The starting design is a 65-residue helical minibinder with no settled position on its target, the 23S rRNA methyltransferase RlmB of Bordetella pertussis. All structures and binding effects described here are computed, not measured.

Target: MASTQVLAGFHAVVARLRHAPESIKEIYVEASRRDKRMQTFLEQAERAGRRVHPVAAERLDGLARGTRHQGVVAVAEERSLAVGIDEVLDVIEGPALLLILDGVTDPHNLGACLRTADAAGVHAVIAPRDRAVGLNATVQRVACGAADTVPYLTVTNLARTMRELKERDVWLVGTDDQAGESMHQVDARRSMAWVMGAEGEGMRRLTRETCDQLVRIPMLGSVESLNVSVASAVCLYESVRQRQG

Starting binder: MTADEMRALAAQLGPDNPWSAGLLHLADMKQLRDDPEVKRQFVQAFMYHLRLAREETERRRRAAQ

Predicted starting complex, target first:
Amino acid sequence: MASTQVLAGFHAVVARLRHAPESIKEIYVEASRRDKRMQTFLEQAERAGRRVHPVAAERLDGLARGTRHQGVVAVAEERSLAVGIDEVLDVIEGPALLLILDGVTDPHNLGACLRTADAAGVHAVIAPRDRAVGLNATVQRVACGAADTVPYLTVTNLARTMRELKERDVWLVGTDDQAGESMHQVDARRSMAWVMGAEGEGMRRLTRETCDQLVRIPMLGSVESLNVSVASAVCLYESVRQRQG
Amino acid sequence: MTADEMRALAAQLGPDNPWSAGLLHLADMKQLRDDPEVKRQFVQAFMYHLRLAREETERRRRAAQ
């Protein structure tokens, strides 16, 4: 049985209506809202063949569990990375190279990671929606066009996406400063993903536990931690080095 | 080491040298980021990790003999 997710707000629900209307189980709207934006939405839902249920605002508040909903909530099948990432993986010639970012929310760091990913030949960058930043103007500026060439995929359940990647023979390598193995001891010639966490707290426990392998980024001297964009670049260019030689 | 010096070294090594791509990227990121500490980290960490990668390659070569 496919798990479900709640989509709150016009933008999210309209996007799902456009791309996968059949994945929507129910759409709920605030019964008292009658403005032009709501009327436009209702027309879009009708065009997509989806029934809309007017409800009281209290019902919407409960469904959205604190997320701003603008009077529109949908319950839909959770879209898995396998639908999106399968399209990416299916066209790769040779071993896959992916980057997973758990908790990178600084637009400058995301932009730099995307720029590095493009330069290193990364096939996709994956992040959990609840701990990611979108492709805003700052990200686009720092990425210098890389956001148009490297898919940036935000997913609702990172651990499930990671398990699906393992089923596709993608080796998941996370970084951990307590790991015994150095990042340079990884076999980067096979399909793999580097998994990076946020500065300070690192990746979430479940993310770390889902990795196939944990490695250390060796540190010079008394440097306590690397900026995530630097750590990503060091790891990705070790992959580039191994794959060229 | 300046970005131009990094690019010159990469050119000297040639496009088939596995270290060349890393140097070109290092030069790019040194010019792209504004934060002086992040710039310093890019240079220091990349050069250090290029050395460690060379050492690991040598270790594996010796172990295979």

Each variant makes substitutions in the best binder so far, the incumbent, and is compared with it.

## Variant 1

Ala21 to Pro with Met29 to Glu seems to help predicted binding greatly. The binder now has a defined pose: in its second helix, Pro21 rests against target Tyr237, Val240 and Gln244, while Glu29 forms a salt bridge with target Arg115. Either the nonpolar fit or the charge pairing could be responsible, and both substitutions carry forward.

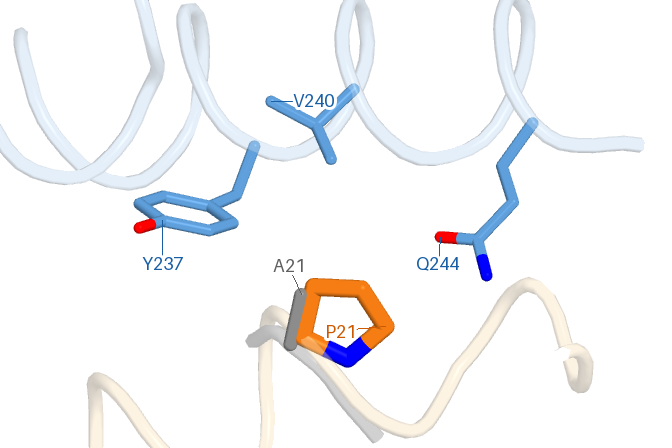
Ala21 to Pro, old side chain gray and new orange, with target Tyr237, Val240 and Gln244 in blue. Dashes in these pictures mark polar contacts in a single prediction; the text counts only contacts that most of the models share.

## Variant 2

With Gln12 to Glu, Trp19 to Tyr and Gln31 to Glu, the modelled hold tightens. Tyr19 lies against target Arg241 as tryptophan did, neither glutamate makes a lasting contact, and the third helix loses some contacts. The interface leaves the gain unexplained, but this becomes the incumbent.

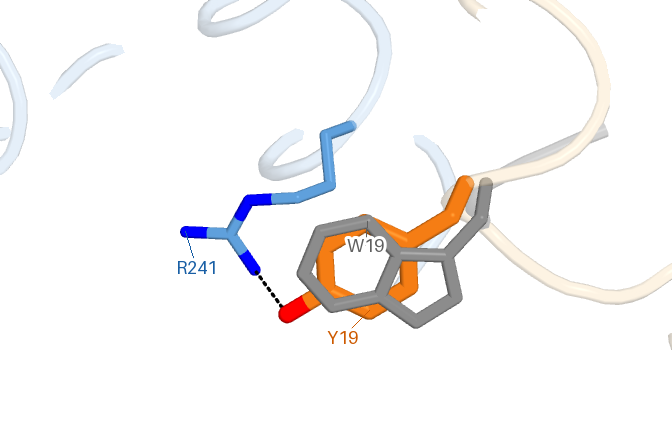
Trp19 to Tyr beside target Arg241.

## Variant 3

The Pro21 to Thr, His25 to Val variant is predicted to bind far worse. No reliable pose remains. In the second helix, His25 had touched target Tyr237 and hydrogen-bonded to target Thr116. Valine's side chain cannot make that bond, though losing the proline may matter as much.

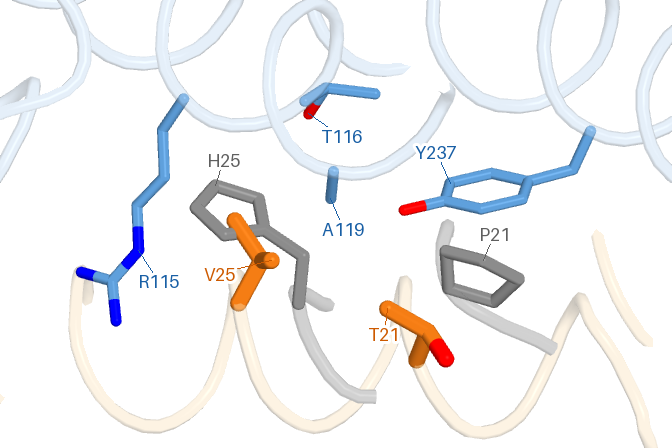
Pro21 to Thr and His25 to Val near target Thr116 and Tyr237, with the old binder overlaid on the new pose.

## Variant 4

Asn17 to Tyr, His25 to Ile and His49 to Asp together seem to hurt predicted binding badly. The pose becomes uncertain. Binder Asn17 and His49 had little contact to lose, so suspicion falls on the removal of His25.

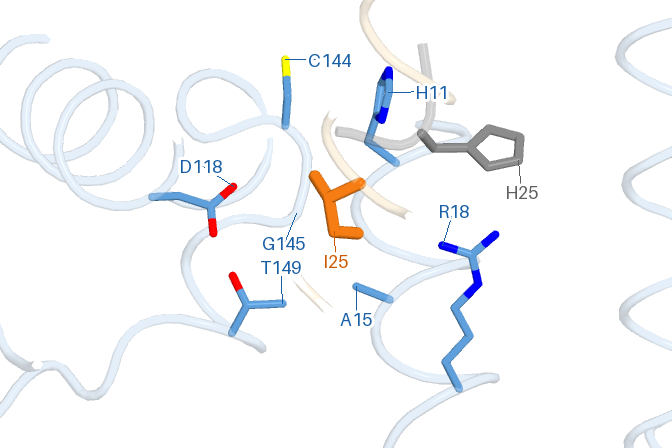
His25 to Ile, overlaid in the new pose near target His11, Arg18 and Asp118.

## Variant 5

With Pro18 to Trp and Gln44 to Leu, the computed hold loosens. Leu44 gains packing against target Met219 and Leu220, but loop residue 18 gives up target Arg241. A bulky tryptophan may suit this loop less than a rigid proline.

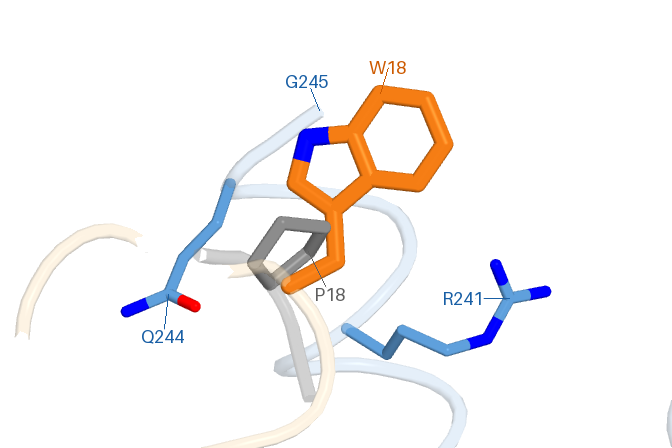
Pro18 to Trp with target Arg241, Gln244 and Gly245.

## Variant 6

The Pro21 to His, Gln41 to Phe, Phe42 to Tyr variant is expected to bind far worse. It finds no dependable placement. In the third helix, Gln41 had hydrogen-bonded to the target backbone at Ser225 and Asn227, which a phenyl ring cannot do. Tyr42 adds a hydroxyl where phenylalanine met nonpolar target Val230 and Ala233. Any of the three changes could contribute.

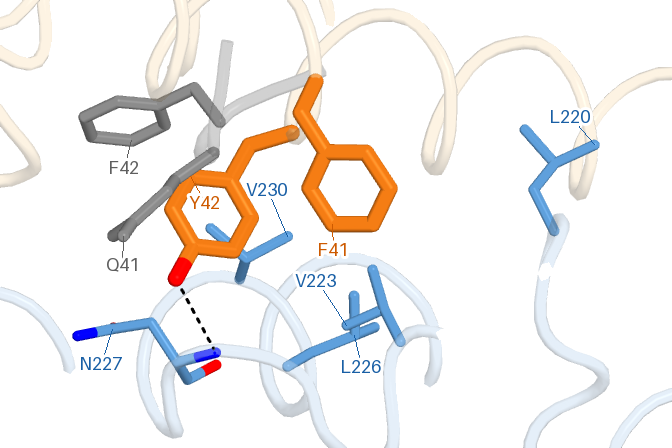
Gln41 to Phe and Phe42 to Tyr, overlaid in the new pose near target Leu226, Asn227 and Val230.

## Variant 7

Arg33 to Asp with Thr57 to Asp appears to hurt modelled binding. The charges look favorable: Asp33 and Asp57 pair with target Arg68 and Arg241, respectively. However, loop residue 33 no longer hydrogen-bonds to target Ser229, and binder Phe46 leaves target Ala233 and Val234. The new salt bridges may not repay the altered fit.

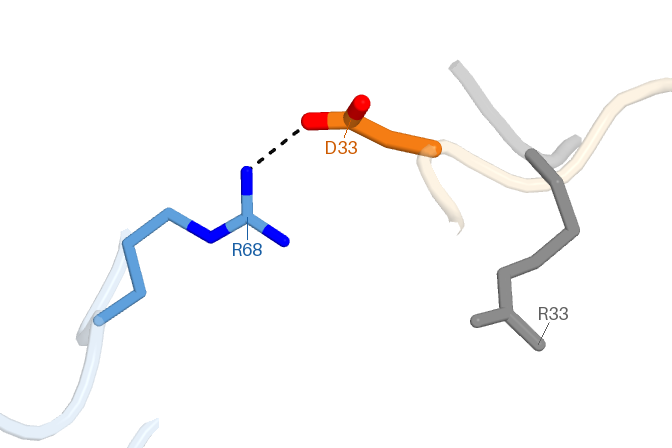
Arg33 to Asp, overlaid in the new pose beside target Arg68.

## Variant 8

With Ala11 to Glu, Tyr19 to Trp and Phe42 to Trp, the predicted hold is essentially unchanged. Both tryptophans keep their predecessors' partners, suggesting room for larger rings. Glu11 adds a salt bridge to target Lys36, other contacts come and go, and the incumbent stays.

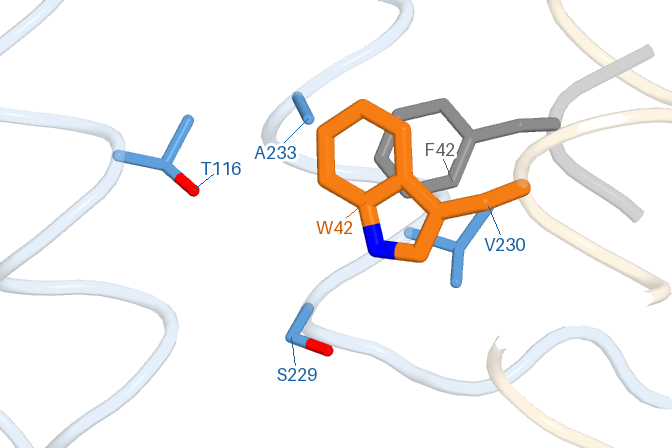
Phe42 to Trp with target Thr116, Ser229, Val230 and Ala233.

## Variant 9

The Tyr19 to Lys, Pro21 to Leu variant binds far worse in the prediction. Its placement is unresolved. Lysine would put a positive charge beside target Arg241, and leucine lacks the compact ring that met target Tyr237. Either could unsettle the interface.

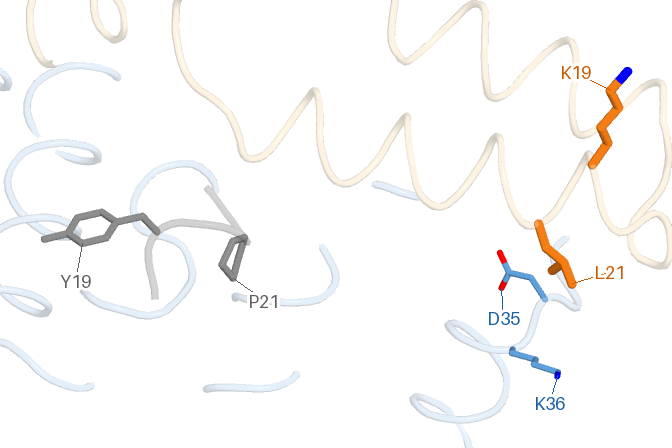
Tyr19 to Lys and Pro21 to Leu, overlaid in the new pose near target Asp35 and Lys36.

## Variant 10

Pro21 to Ile with Phe42 to Thr seems to damage computed binding severely. The binder again fails to settle. Small, polar threonine probably covers target Val230 and Ala233 poorly, but its effect cannot be separated from the proline's removal.

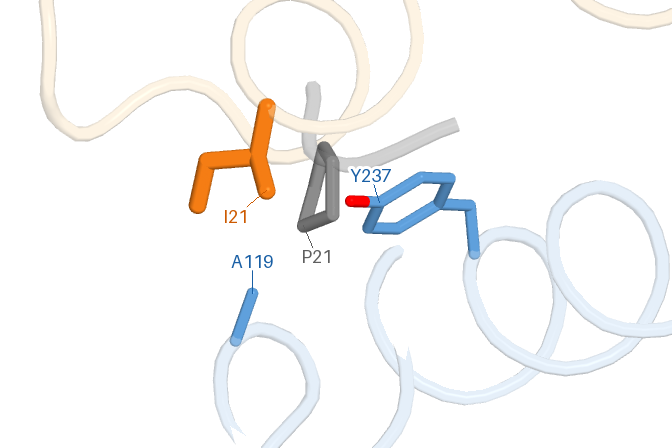
Pro21 to Ile, overlaid in the new pose near target Ala119 and Tyr237.

## Variant 11

With Glu29 to Asp and Ala45 to Arg, the modelled hold loosens sharply. No clear pose survives. Aspartate has less reach toward target Arg115, while arginine may crowd the nonpolar spot where Ala45 grazed target Met219, Val230 and Val234.

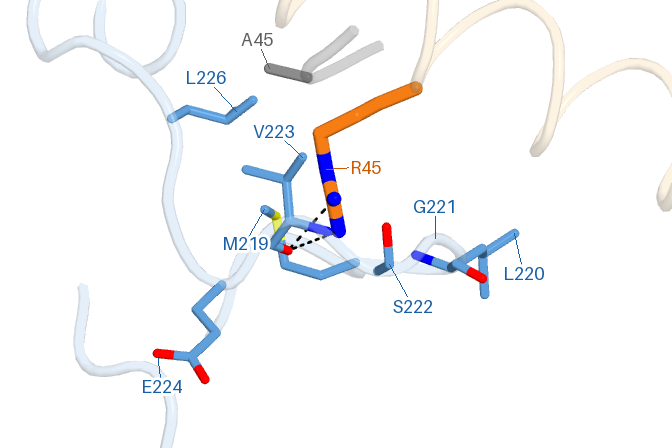
Ala45 to Arg, overlaid in the new pose near target Met219, Leu220 and Leu226.

## Variant 12

The Gly14 to Pro, Lys39 to Arg, Arg51 to Lys variant is predicted to bind worse. None of the new residues consistently touches the target, and Arg51 only brushed target Leu220, so direct contacts explain little. Proline might distort the loop after the first helix.

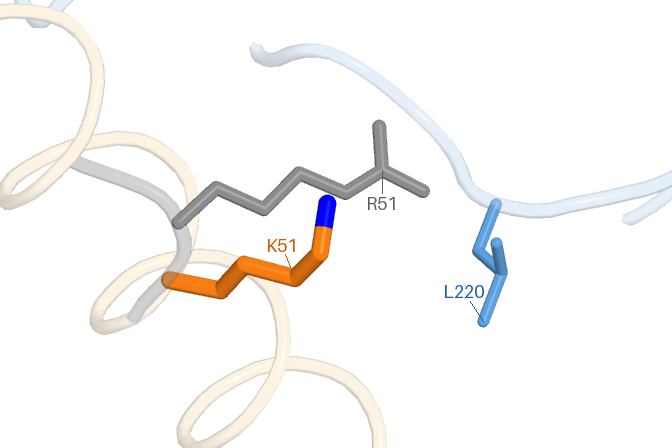
Arg51 to Lys near target Leu220.

## Variant 13

Gly14 to Ala with Leu26 to Phe appears to help predicted binding greatly. Leu26 had no lasting contact, whereas Phe26 reaches from the second helix to nonpolar target Ala233 and Val234. Binder Arg33 also gains a hydrogen bond to target Asn109 and packing against target Ala112. Ala14 stays off the interface but may steady its loop. Both substitutions enter the incumbent.

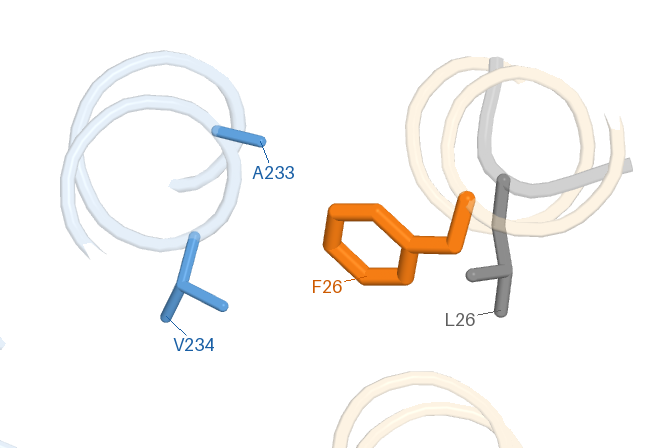
Leu26 to Phe beside target Ala233 and Val234.

## Variant 14

With Phe26 to Leu and Glu29 to Met, the computed hold stays about the same. Leu26 keeps contact with target Val234, and Met29 trades the salt bridge for packing against target Ala112 and Arg115. Methionine may compensate for the lost ring, or binder Ala14 may account for much of the previous gain. The incumbent stands.

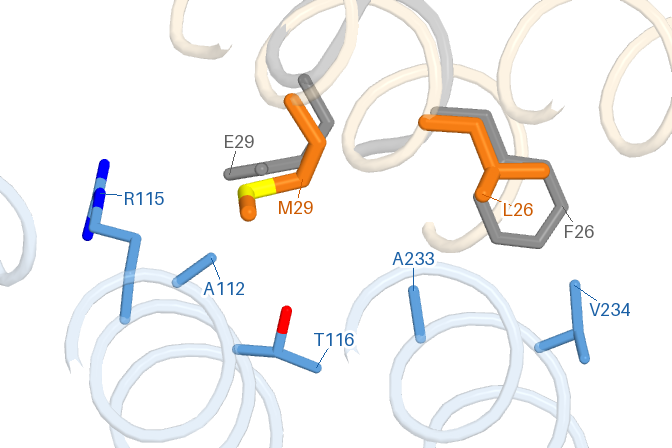
Phe26 to Leu and Glu29 to Met with target Ala112, Arg115, Ala233 and Val234.

## Variant 15

The Gln41 to Met, Tyr48 to Asn variant is expected to bind far worse. Met41 packs broadly but forfeits the backbone hydrogen bonds to target Ser225 and Asn227. Asn48 replaces ring packing against target Pro218 with a hydrogen bond to its backbone. Either exchange may be costly, as may binder Arg33's departure from target Asn109 and Ala112.

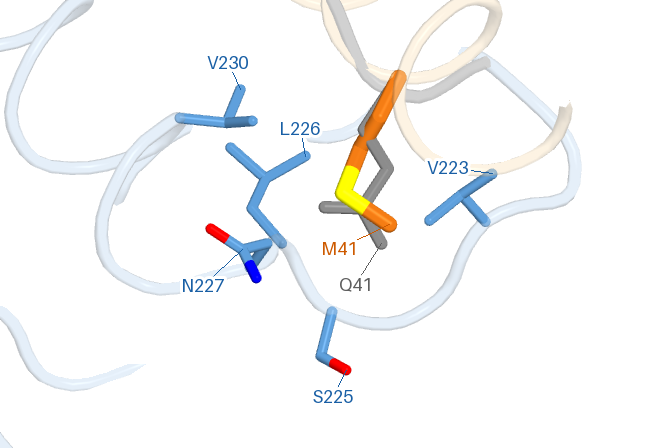
Gln41 to Met with target Ser225, Leu226, Asn227 and Val230.

## Variant 16

Glu29 to Lys with Phe42 to Val seems to hurt modelled binding badly. Lys29 turns to target Ser229 and Val230, plausibly repelled by target Arg115. Val42 only skims target Val230, giving up the packing that the aromatic ring supplied.

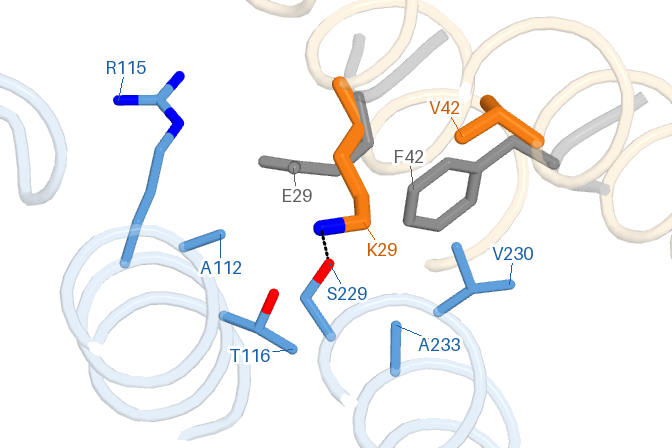
Glu29 to Lys and Phe42 to Val with target Arg115, Ser229, Val230 and Ala233.

## What the predictions favor

The best design is variant 13, with a confidently modelled interface and far better predicted binding than the start. It carries Gln12 to Glu, Gly14 to Ala, Trp19 to Tyr, Ala21 to Pro, Leu26 to Phe, Met29 to Glu and Gln31 to Glu.

Final binder: MTADEMRALAAELAPDNPYSPGLLHFADEKELRDDPEVKRQFVQAFMYHLRLAREETERRRRAAQ

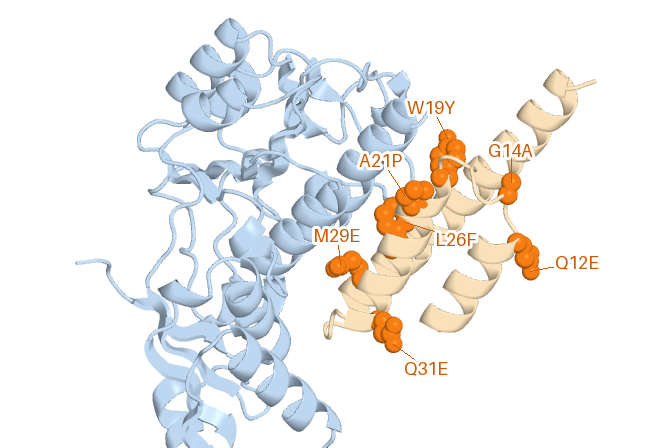
The final complex, target pale blue and binder pale orange, with substituted side chains as orange spheres.

Because substitutions always come in groups, each preference is an inference. Along the binder's second helix, the predictions favor an aromatic residue at 19 against target Arg241, proline at 21 against target Tyr237, and histidine at 25 bonded to target Thr116. Position 26 suits a hydrophobic residue facing target Val234, and 29 suits glutamate or methionine beside target Arg115.

In the third helix, they favor Gln41 bonded to the target backbone, an aromatic residue at 42 over target Val230 and Ala233, a small residue at 45, and Tyr48 against target Pro218. The binder's loops fare best with Ala14, Pro18 and Arg33.

The predictions discourage replacing binder Pro21, His25 or Gln41, shrinking residue 42, placing lysine at 19 or 29 opposite target arginines, and adding salt bridges at the expense of an existing fit.